The target is an Impact N-terminal domain-containing protein from Agaricomycetes.

Target sequence: MDDSSTKKSVGTLDSFIKSSRPPPEPLATSQEIRDRGSIFVANIYQATSPEEAKARINHLKHVVHGSRPASHEIAAWRCMVLKYGRTGLGGPDDFELRSGSTDDGENWAGGKVLKVMQIQAIIDAVVIVSRW

Starting minibinder sequence: MDIIEALISFLNKLAKSREEYPPVGRRFLRVIIEAAQKYARLEEEGSGRRERRRLLRKIIRAVKEFVKEYGKEYEKELDKILEKYPEEQ

Predicted starting complex, target first:
């Protein structure tokens, strides 16, 4: 799997309220995958917190796909977050893993995406699988 | 070559084995590298001398911890680097 890097861009809700910032670019986007009459596209964004992950999901769903909504925006994130008051130089114990998923109406689908992220040791990212 | 240049070179070498570290180890290494880069910028500016020395000690401690937990095969190489700069520790 070719993991091409893209320029980082930080998209926040405040940025979209101001309307002065370009939307964040994904780290990677899959080709279309057709399966049993559905079309799937996956996007991977950098996300260093669950809040950022959720902002990426909302932007993809409502802005990028706003004119042609996907049936489902299935997502998972794994973010290594600093514990309160820690610098990260104190060791591995300065960090905690914050992860989650959303099925968006596809039972168990978010958990499957999360499992793949766990197996491939993907962190500080949100993976969004759009289905049409 | 000063200690921070030697440490950054060493840290880049560790980063080449990134795929072998657990996720928390990769995150910890990234934080150490960012701190070393911050030290280098402060050193070029010639400012924050006491802050820089405190930061350097934290960086050295963190590098030692990282090697102990995740990069034990590099322990001798780190020891050689640190032996060359005893007064900066």
């Amino acid at each position: 799997m070719d993991d091409s890097s893209t320029k980082k861009s930080v998209g926040t809700l405040d940025s979209f309220i101001k309307s002065s910032r370009p939307p964040p670019e994904p780290l990677a986007t899959s080709q279309e995958i057709r399966d049993r009459g559905s079309i799937f596209v996956a996007n991977i964004y950098q996300a260093t917190s669950p809040e950022e992950a959720k902002a990426r999901i909302n932007h993809l769903k409502h802005v990028v796909h706003g004119s042609r909504p996907a049936s489902h925006e299935i997502a998972a994130w794994r973010c290594m977050v600093l514990k309160y008051g820690r610098t990260g130089l104190g060791g591995p114990d300065d960090f905690e893993l914050r992860s989650g998923s959303t099925d968006d109406g596809e039972n168990w689908a978010g958990g499957k995406v999360l499992k793949v992220m766990q197996i491939q040791a993907i962190i500080d990212a949100v993976v969004i699988v759009s289905r049409w | 070559m000063d200690i921070i240049e030697a440490l950054i070179s060493f840290l880049n070498k560790l980063a080449k084995s990134r795929e072998e570290y657990p996720p928390v180890g990769r995150r910890f290494l990234r934080v150490i590298i960012e701190a070393a880069q911050k030290y280098a910028r402060l050193e070029e500016e010639g400012s924050g001398r006491r802050e820089r020395r405190r930061l350097l000690r934290k960086i050295i401690r963190a590098v030692k911890e990282f090697v102990k937990e995740y990069g034990k095969e590099y322990e001798k190489e780190l020891d050689k680097i640190l032996e060359k700069y005893p007064e900066e520790q």

All structures and effects on binding described here were computed predictions, not measurements.

## Variant 1

The predicted change in binding for Leu56 to Ile, in the binder's third helix, was a large decrease. Leu56 had no consistent contact with the target, yet the variant could not be placed reliably, so contacts did not explain the loss. Isoleucine branches close to the backbone and may have disturbed the binder's own packing.

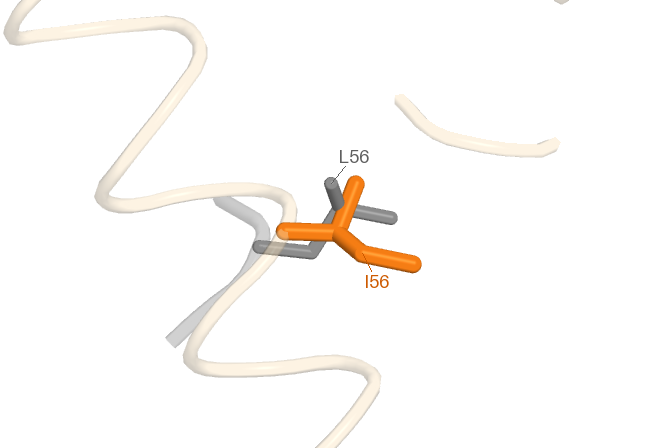
Leu56 to Ile on the earlier pose, with the old side chain gray and the new one orange; target residues, blue elsewhere, are too distant to appear. Only one of the repeated predictions is pictured each time, with dashes for its possible hydrogen bonds; the description keeps to bonds found in a majority of the models.

## Variant 2

With Arg27 to Tyr in the second helix, the target was predicted to be engaged far worse than by the starting design. Arg27 had hydrogen-bonded to the backbone of target Met80 and rested against Met80 and Phe95. No reliable complex emerged with tyrosine, perhaps because its rigid ring could not fit where the flexible arginine had lain.

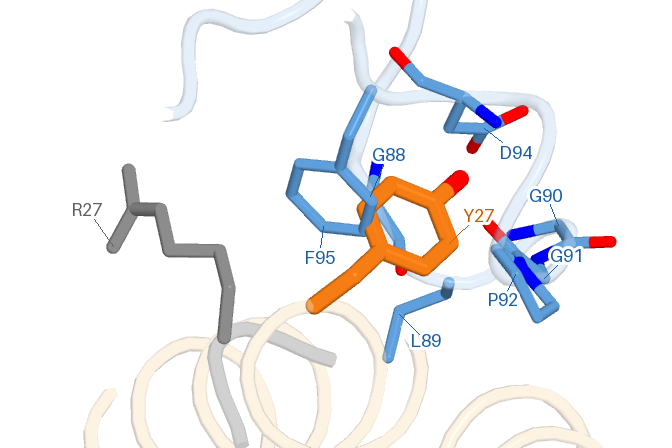
Arg27 to Tyr on the earlier pose, near target Pro92, Asp94 and Phe95.

## Variant 3

The Phe28 to Asp variant had far weaker predicted binding than the starting design. From the second helix, Phe28 had contacted target Gly88, Leu89, Gly91, Pro92 and Phe95. Aspartate left no dependable binding position, probably because a short, charged side chain is costly to bury against this largely nonpolar patch.

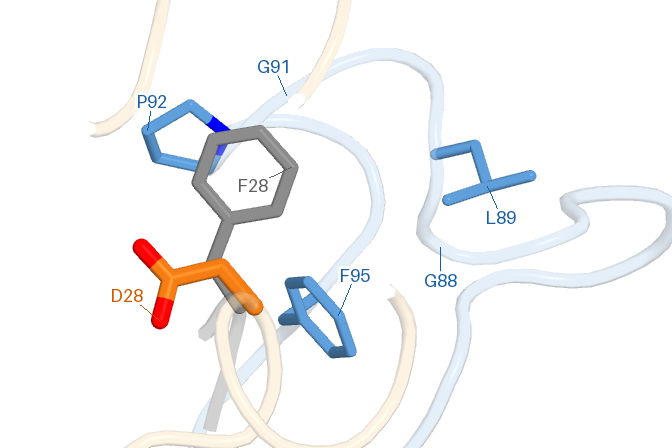
Phe28 to Asp on the earlier pose, beside target Leu89, Pro92 and Phe95.

## Variant 4

Introduced together, Lys38 to Glu and Lys68 to Arg were neutral for predicted binding and were not kept. These positions, in the second and third helices, made no stable target contact before or after, which may explain why even a charge reversal was tolerated. Binder Pro23 lost its contact with target Ala121 at no evident cost.

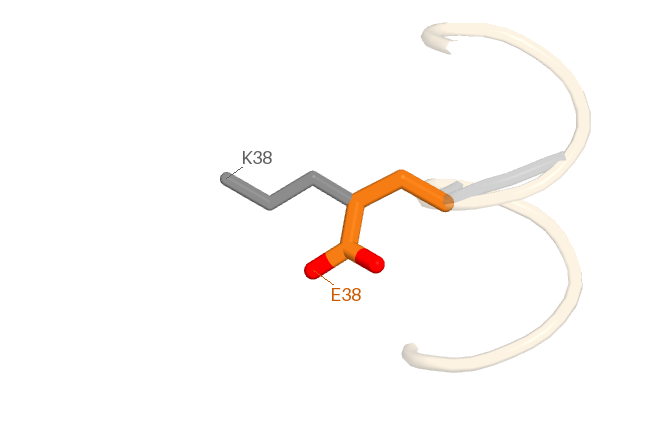
Lys38 to Glu, with no target residue close enough to show.

## Variant 5

After Arg26 to Asn, the binder showed a large loss in predicted affinity relative to the starting design. Arg26 had reached from the second helix to hydrogen-bond with the backbone of target Ala121. The shorter asparagine made no lasting contact, the binder shifted, and its Phe28 parted from target Phe95. The loss may have reflected this wider rearrangement.

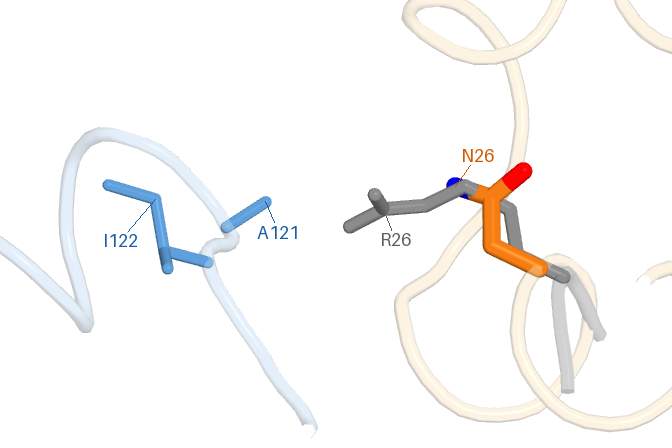
Arg26 to Asn, beside target Ala121 and Ile122.

## Variant 6

For Arg26 to Tyr with Phe28 to Ile, the computed effect on binding was a large decrease. The pair removed both the arginine bonded to target Ala121 and the ring lying against target Pro92 and Phe95. No trustworthy complex was found, and the mutations' separate effects could not be distinguished.

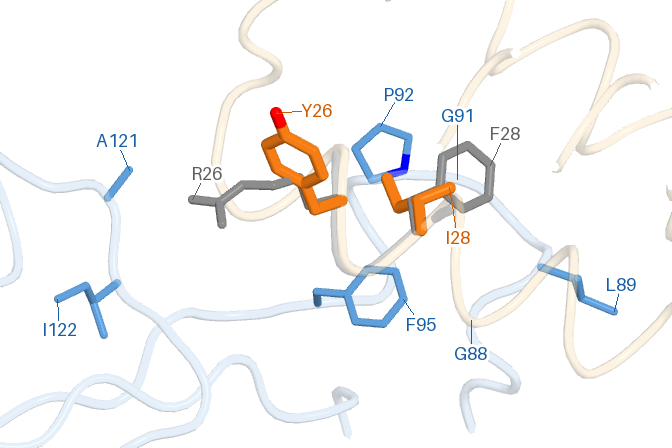
Arg26 to Tyr and Phe28 to Ile on the earlier pose, with target Pro92, Phe95 and Ala121.

## Variant 7

With Lys80 to Glu in place, the target was predicted to be engaged about as well as by the starting design, which remained the best design so far. Neither side chain at this fourth-helix position held a target contact, so its charge appeared to matter little.

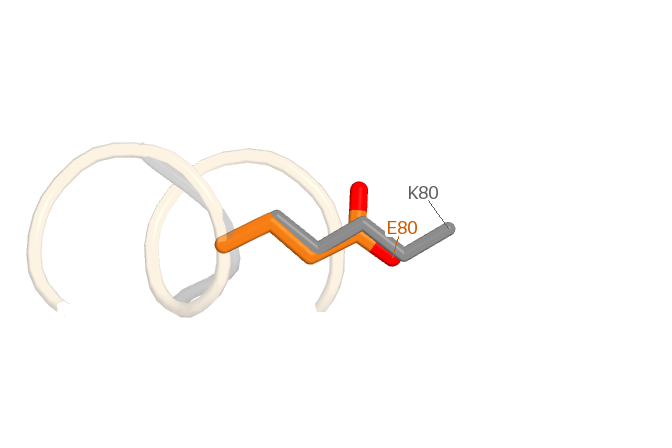
Lys80 to Glu, with no target residue nearby.

## Variant 8

The Arg27 to Leu variant had predicted binding on par with the starting design and was not kept. Leucine lost the hydrogen bond to target Met80 but still lay against Met80 and Phe95, suggesting that an aliphatic chain could supply arginine's packing.

The binder also moved. Its Val24, Arg26 and Phe28 lost contacts with target Phe95, Ala121 and Gly88, respectively. Meanwhile, binder Ile8 and Asn12 met target Leu13, and Asn12 hydrogen-bonded to the backbone of target Ser9. These gains may have offset the losses.

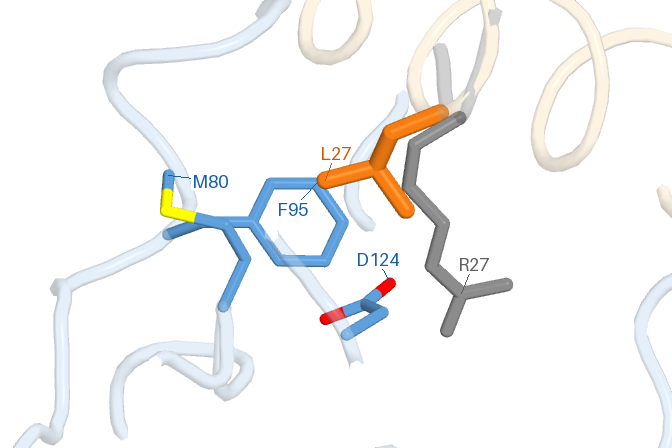
Arg27 to Leu, with target Met80, Phe95 and Asp124.

## Variant 9

Introduced into the second helix, Val31 to Ile was a setback for predicted binding. Both side chains touched target Gly88, Leu89 and Phe95. Binder Pro23 lost target Ala121, but that had also happened in neutral variants. The contacts thus gave no clear cause, although the extra carbon may have crowded the target loop.

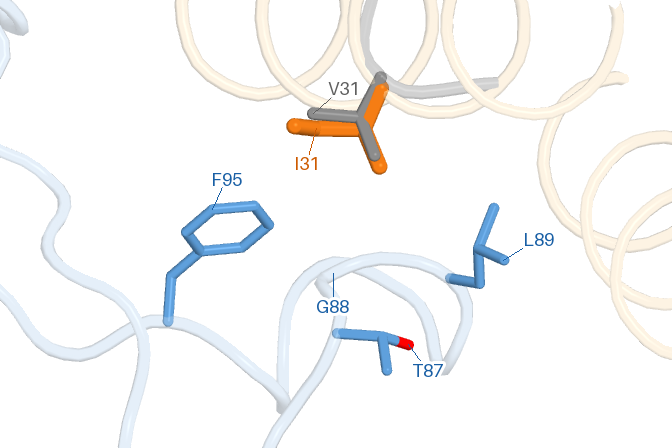
Val31 to Ile, beside target Gly88, Leu89 and Phe95.

## Variant 10

After Phe28 to Val, the binder showed a loss in predicted affinity relative to the starting design. Valine retained target Gly91 and Pro92 but no longer reached Gly88, Leu89 or Phe95. The binder shifted, its Val24 leaving target Phe95 and its Arg27 meeting target Thr48. Valine was nonpolar but apparently too small to span the patch.

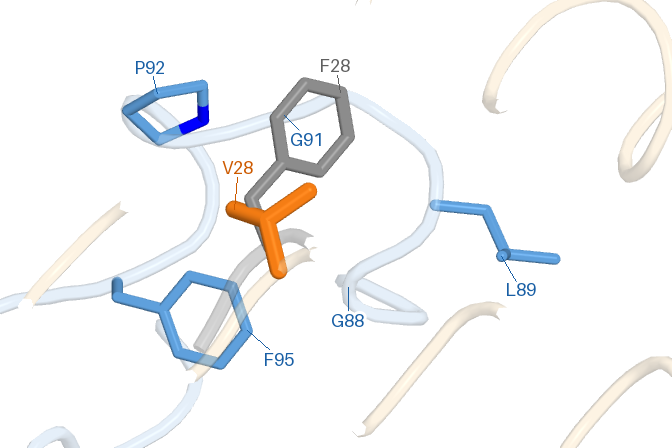
Phe28 to Val, with target Leu89, Gly91, Pro92 and Phe95.

## Variant 11

The modelled change in binding for Ala35 to Trp with Lys58 to Phe was a decrease. In the second helix, Trp35 kept alanine's contact with target Leu89 and added packing and a backbone hydrogen bond to target Thr87. Position 58, in the third helix, only grazed Leu89 before and after. Binder Val31 lost Leu89 and Pro23 lost Ala121, so local gains came with losses elsewhere.

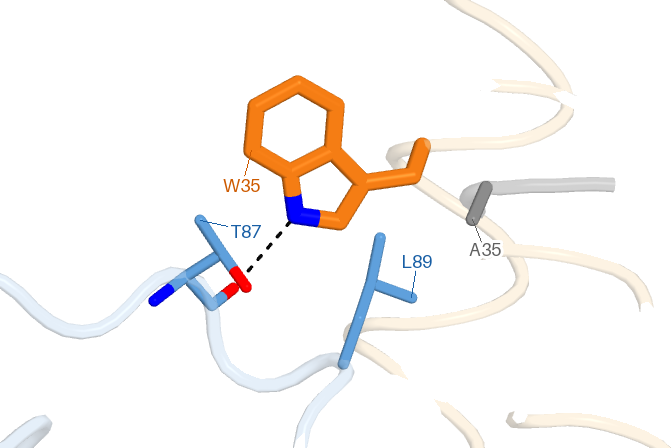
Ala35 to Trp, beside target Thr87 and Leu89.

## Variant 12

With Arg26 to Trp and Phe28 to Val in place, predicted engagement was worse than for the starting design. Tryptophan formed no stable contact to replace the hydrogen bond to target Ala121, valine again reached only target Gly91 and Pro92, and the binder shifted. Since Val28 alone had been a setback, the contribution of Trp26 was unclear.

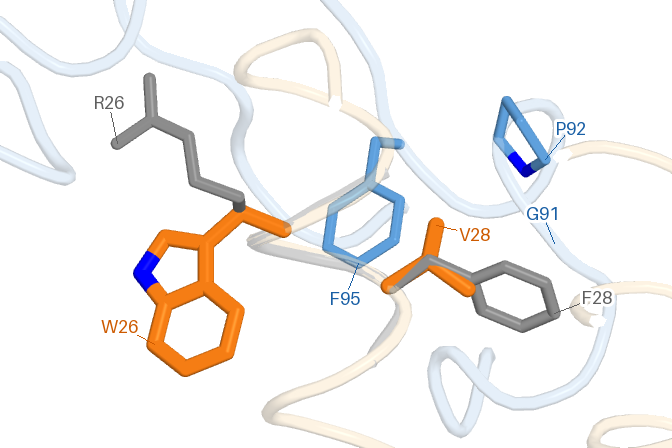
Arg26 to Trp and Phe28 to Val, with target Gly91, Pro92 and Phe95.

## Variant 13

The variant combining Phe28 to Leu and Ala35 to Leu had far weaker predicted binding than the starting design. Both original residues had touched target Leu89, and the new binder found no convincing placement. Loss of the flat ring, added bulk at position 35, or both could have been responsible.

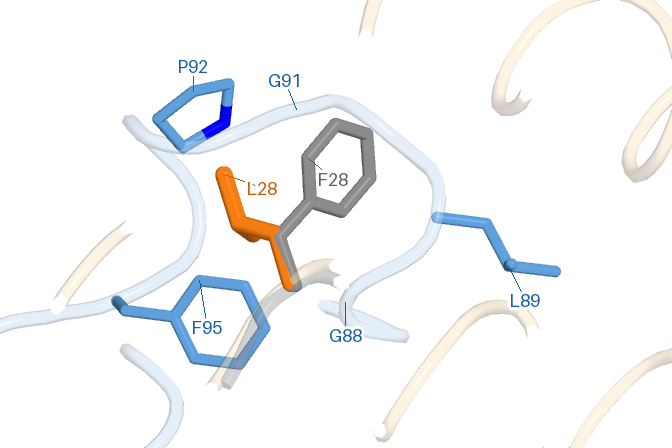
Phe28 to Leu on the earlier pose, near target Leu89, Pro92 and Phe95.

## Variant 14

Introduced together, Ile32 to Leu and Arg49 to Pro were an improvement for predicted binding, and this variant became the best design so far. Position 32, in the second helix, only brushed target Leu89 with either side chain, and position 49, in the third, held no target contact. Binder Phe28 even lost target Gly88 and Leu89, and Pro23 lost Ala121. Contacts did not explain the gain; either mutation may have adjusted how the helices sat together.

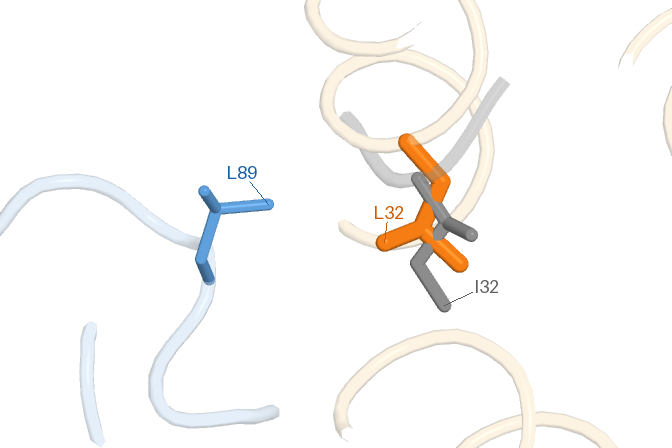
Ile32 to Leu, beside target Leu89.

## Variant 15

After Val31 to Ser, the binder showed a gain in predicted affinity over variant 14, and serine was carried forward with Leu32 and Pro49. Like the valine it replaced, it touched target Gly88 and Phe95. Binder Phe28 regained target Leu89, while Arg27 lost a salt bridge to target Asp124 and Tyr70 lost its packing against target Pro92. Together with the setback from isoleucine, this suggested that a smaller side chain fitted better against the glycine-rich loop.

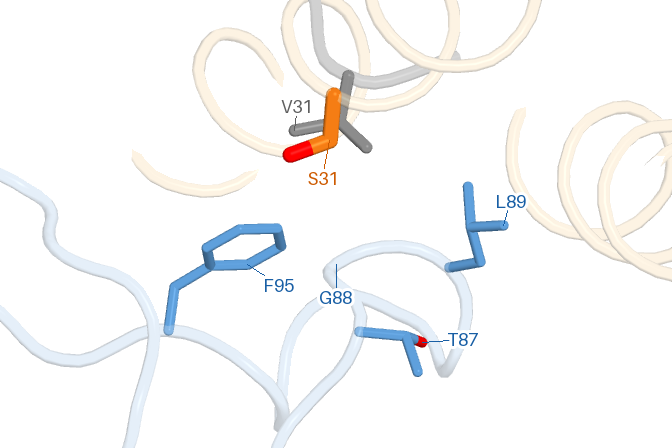
Val31 to Ser, with target Thr87, Gly88, Leu89 and Phe95.

## Variant 16

For Phe28 to Met, there was essentially no predicted change in binding from variant 15, and phenylalanine was retained. Methionine lost target Leu89 but held Gly91, Pro92 and Phe95, while the binder shifted and its Val24 left target Met80. Unlike valine in the earlier background, this long, flexible side chain reached Phe95, which may explain why it was tolerated.

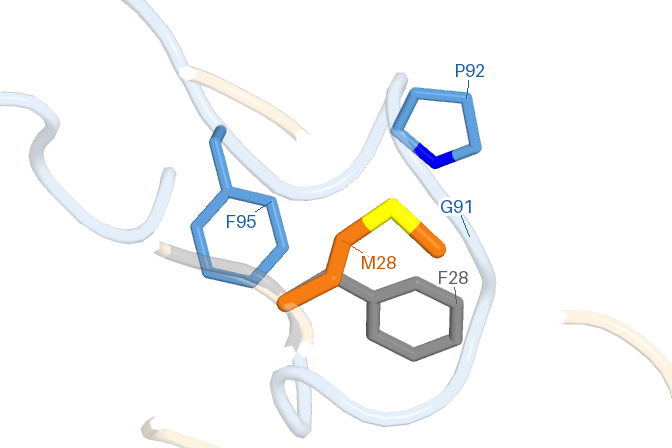
Phe28 to Met, beside target Gly91, Pro92 and Phe95.

## Variant 17

With Leu55 to Met and Glu65 to Trp in the third helix, the target was predicted to be engaged about as well as by variant 15, and neither was kept. Position 55 lost a marginal contact with target Leu89. Trp65 lay against target Gly90, Gly91 and Pro92, which glutamate had only skimmed, but the pair brought no net benefit.

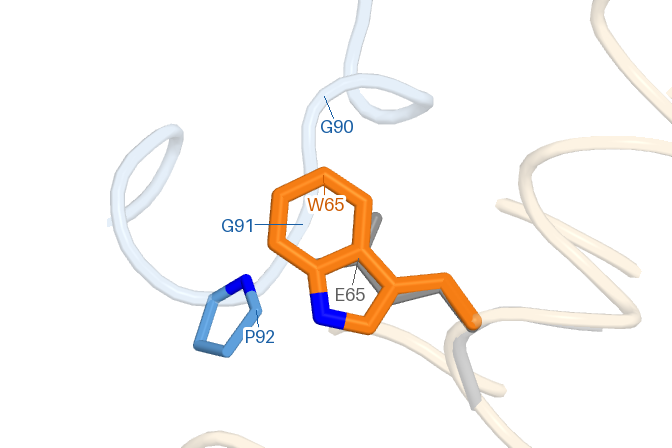
Glu65 to Trp, with target Gly90, Gly91 and Pro92.

## Variant 18

The variant carrying Arg27 to Thr and Phe28 to Lys had far weaker predicted binding than the best design so far. The original residues had together covered target Met80, Leu89, Gly91, Pro92 and Phe95, and no reliable complex remained. Threonine may have been too short, and lysine probably brought a charge to a nonpolar surface.

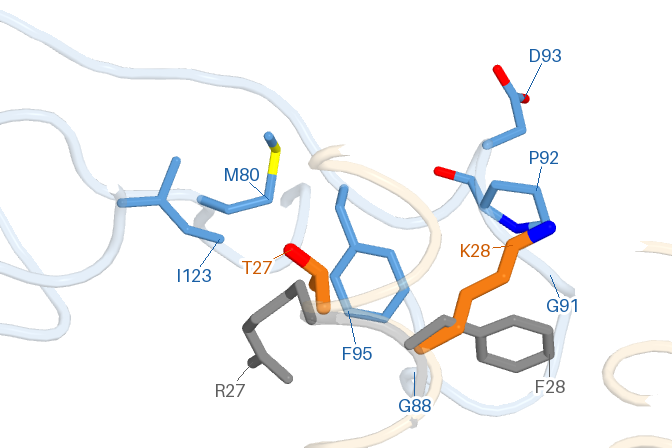
Arg27 to Thr and Phe28 to Lys on the earlier pose, near target Met80, Pro92 and Phe95.

## Variant 19

Introduced into the best design so far, Phe28 to Pro and Tyr70 to Arg were a large setback for predicted binding. The binder could not be positioned with confidence. Proline removed the ring covering target Pro92 and Phe95 and may have distorted the second helix. Tyr70, in the third helix, had only lightly touched Pro92, but a cost from its replacement could not be excluded.

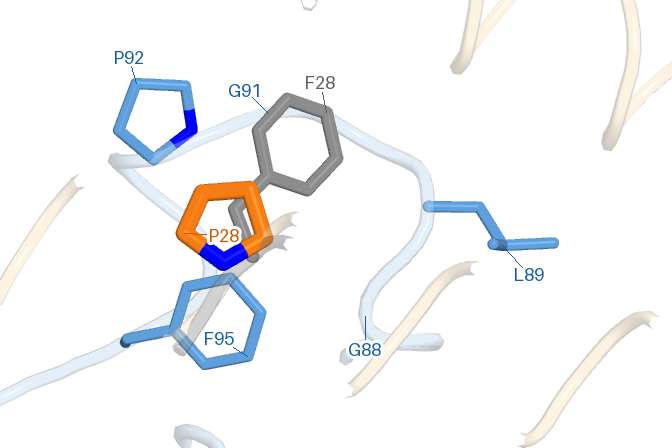
Phe28 to Pro on the earlier pose, beside target Leu89, Pro92 and Phe95.

## What the predictions favor

Variant 15 was the best design overall, with far better predicted binding than the start. It carried Val31 to Ser, Ile32 to Leu and Arg49 to Pro.

Final sequence: MDIIEALISFLNKLAKSREEYPPVGRRFLRSLIEAAQKYARLEEEGSGPRERRRLLRKIIRAVKEFVKEYGKEYEKELDKILEKYPEEQ

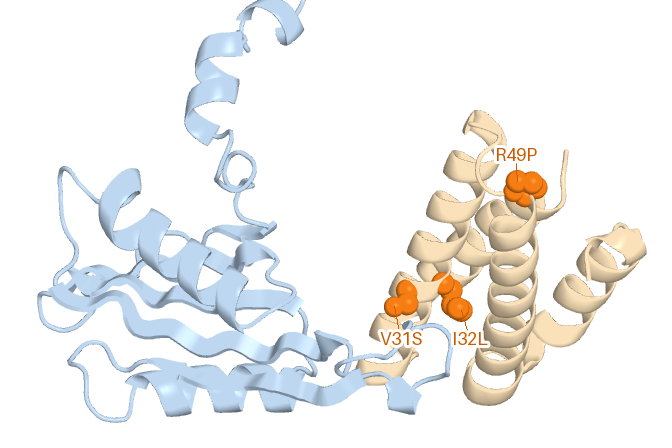
The final complex, with the target pale blue, the binder pale orange and the mutated side chains as orange spheres.

The predictions favor a binder whose second helix covers target Met80, Phe95 and the stretch from Gly88 to Pro92. At its center, position 28 needs a nonpolar side chain with reach, either phenylalanine or methionine. Binder Val24 adds packing on target Met80, Pro92 and Phe95, and Pro23 on target Ile123. Small residues appear to suit the loop, with binder Ser31 against Gly88, and Ala35 and Ala62 against Leu89. Leu32 and Pro49 are supported only as a pair.

Binder arginines supply the polar contacts. Arg26 and Arg27 bond to the backbone of target Ala121 and Met80, respectively, although leucine was tolerated at position 27. Arg30, which was never varied, rests on target Thr48 and forms a salt bridge with Asp124.

The predictions argue against charged or short side chains at position 28, tyrosine at 27, replacing Arg26, and isoleucine at 31 or 56. Bulk at position 35 also looks unfavorable, though it was tested only alongside other mutations.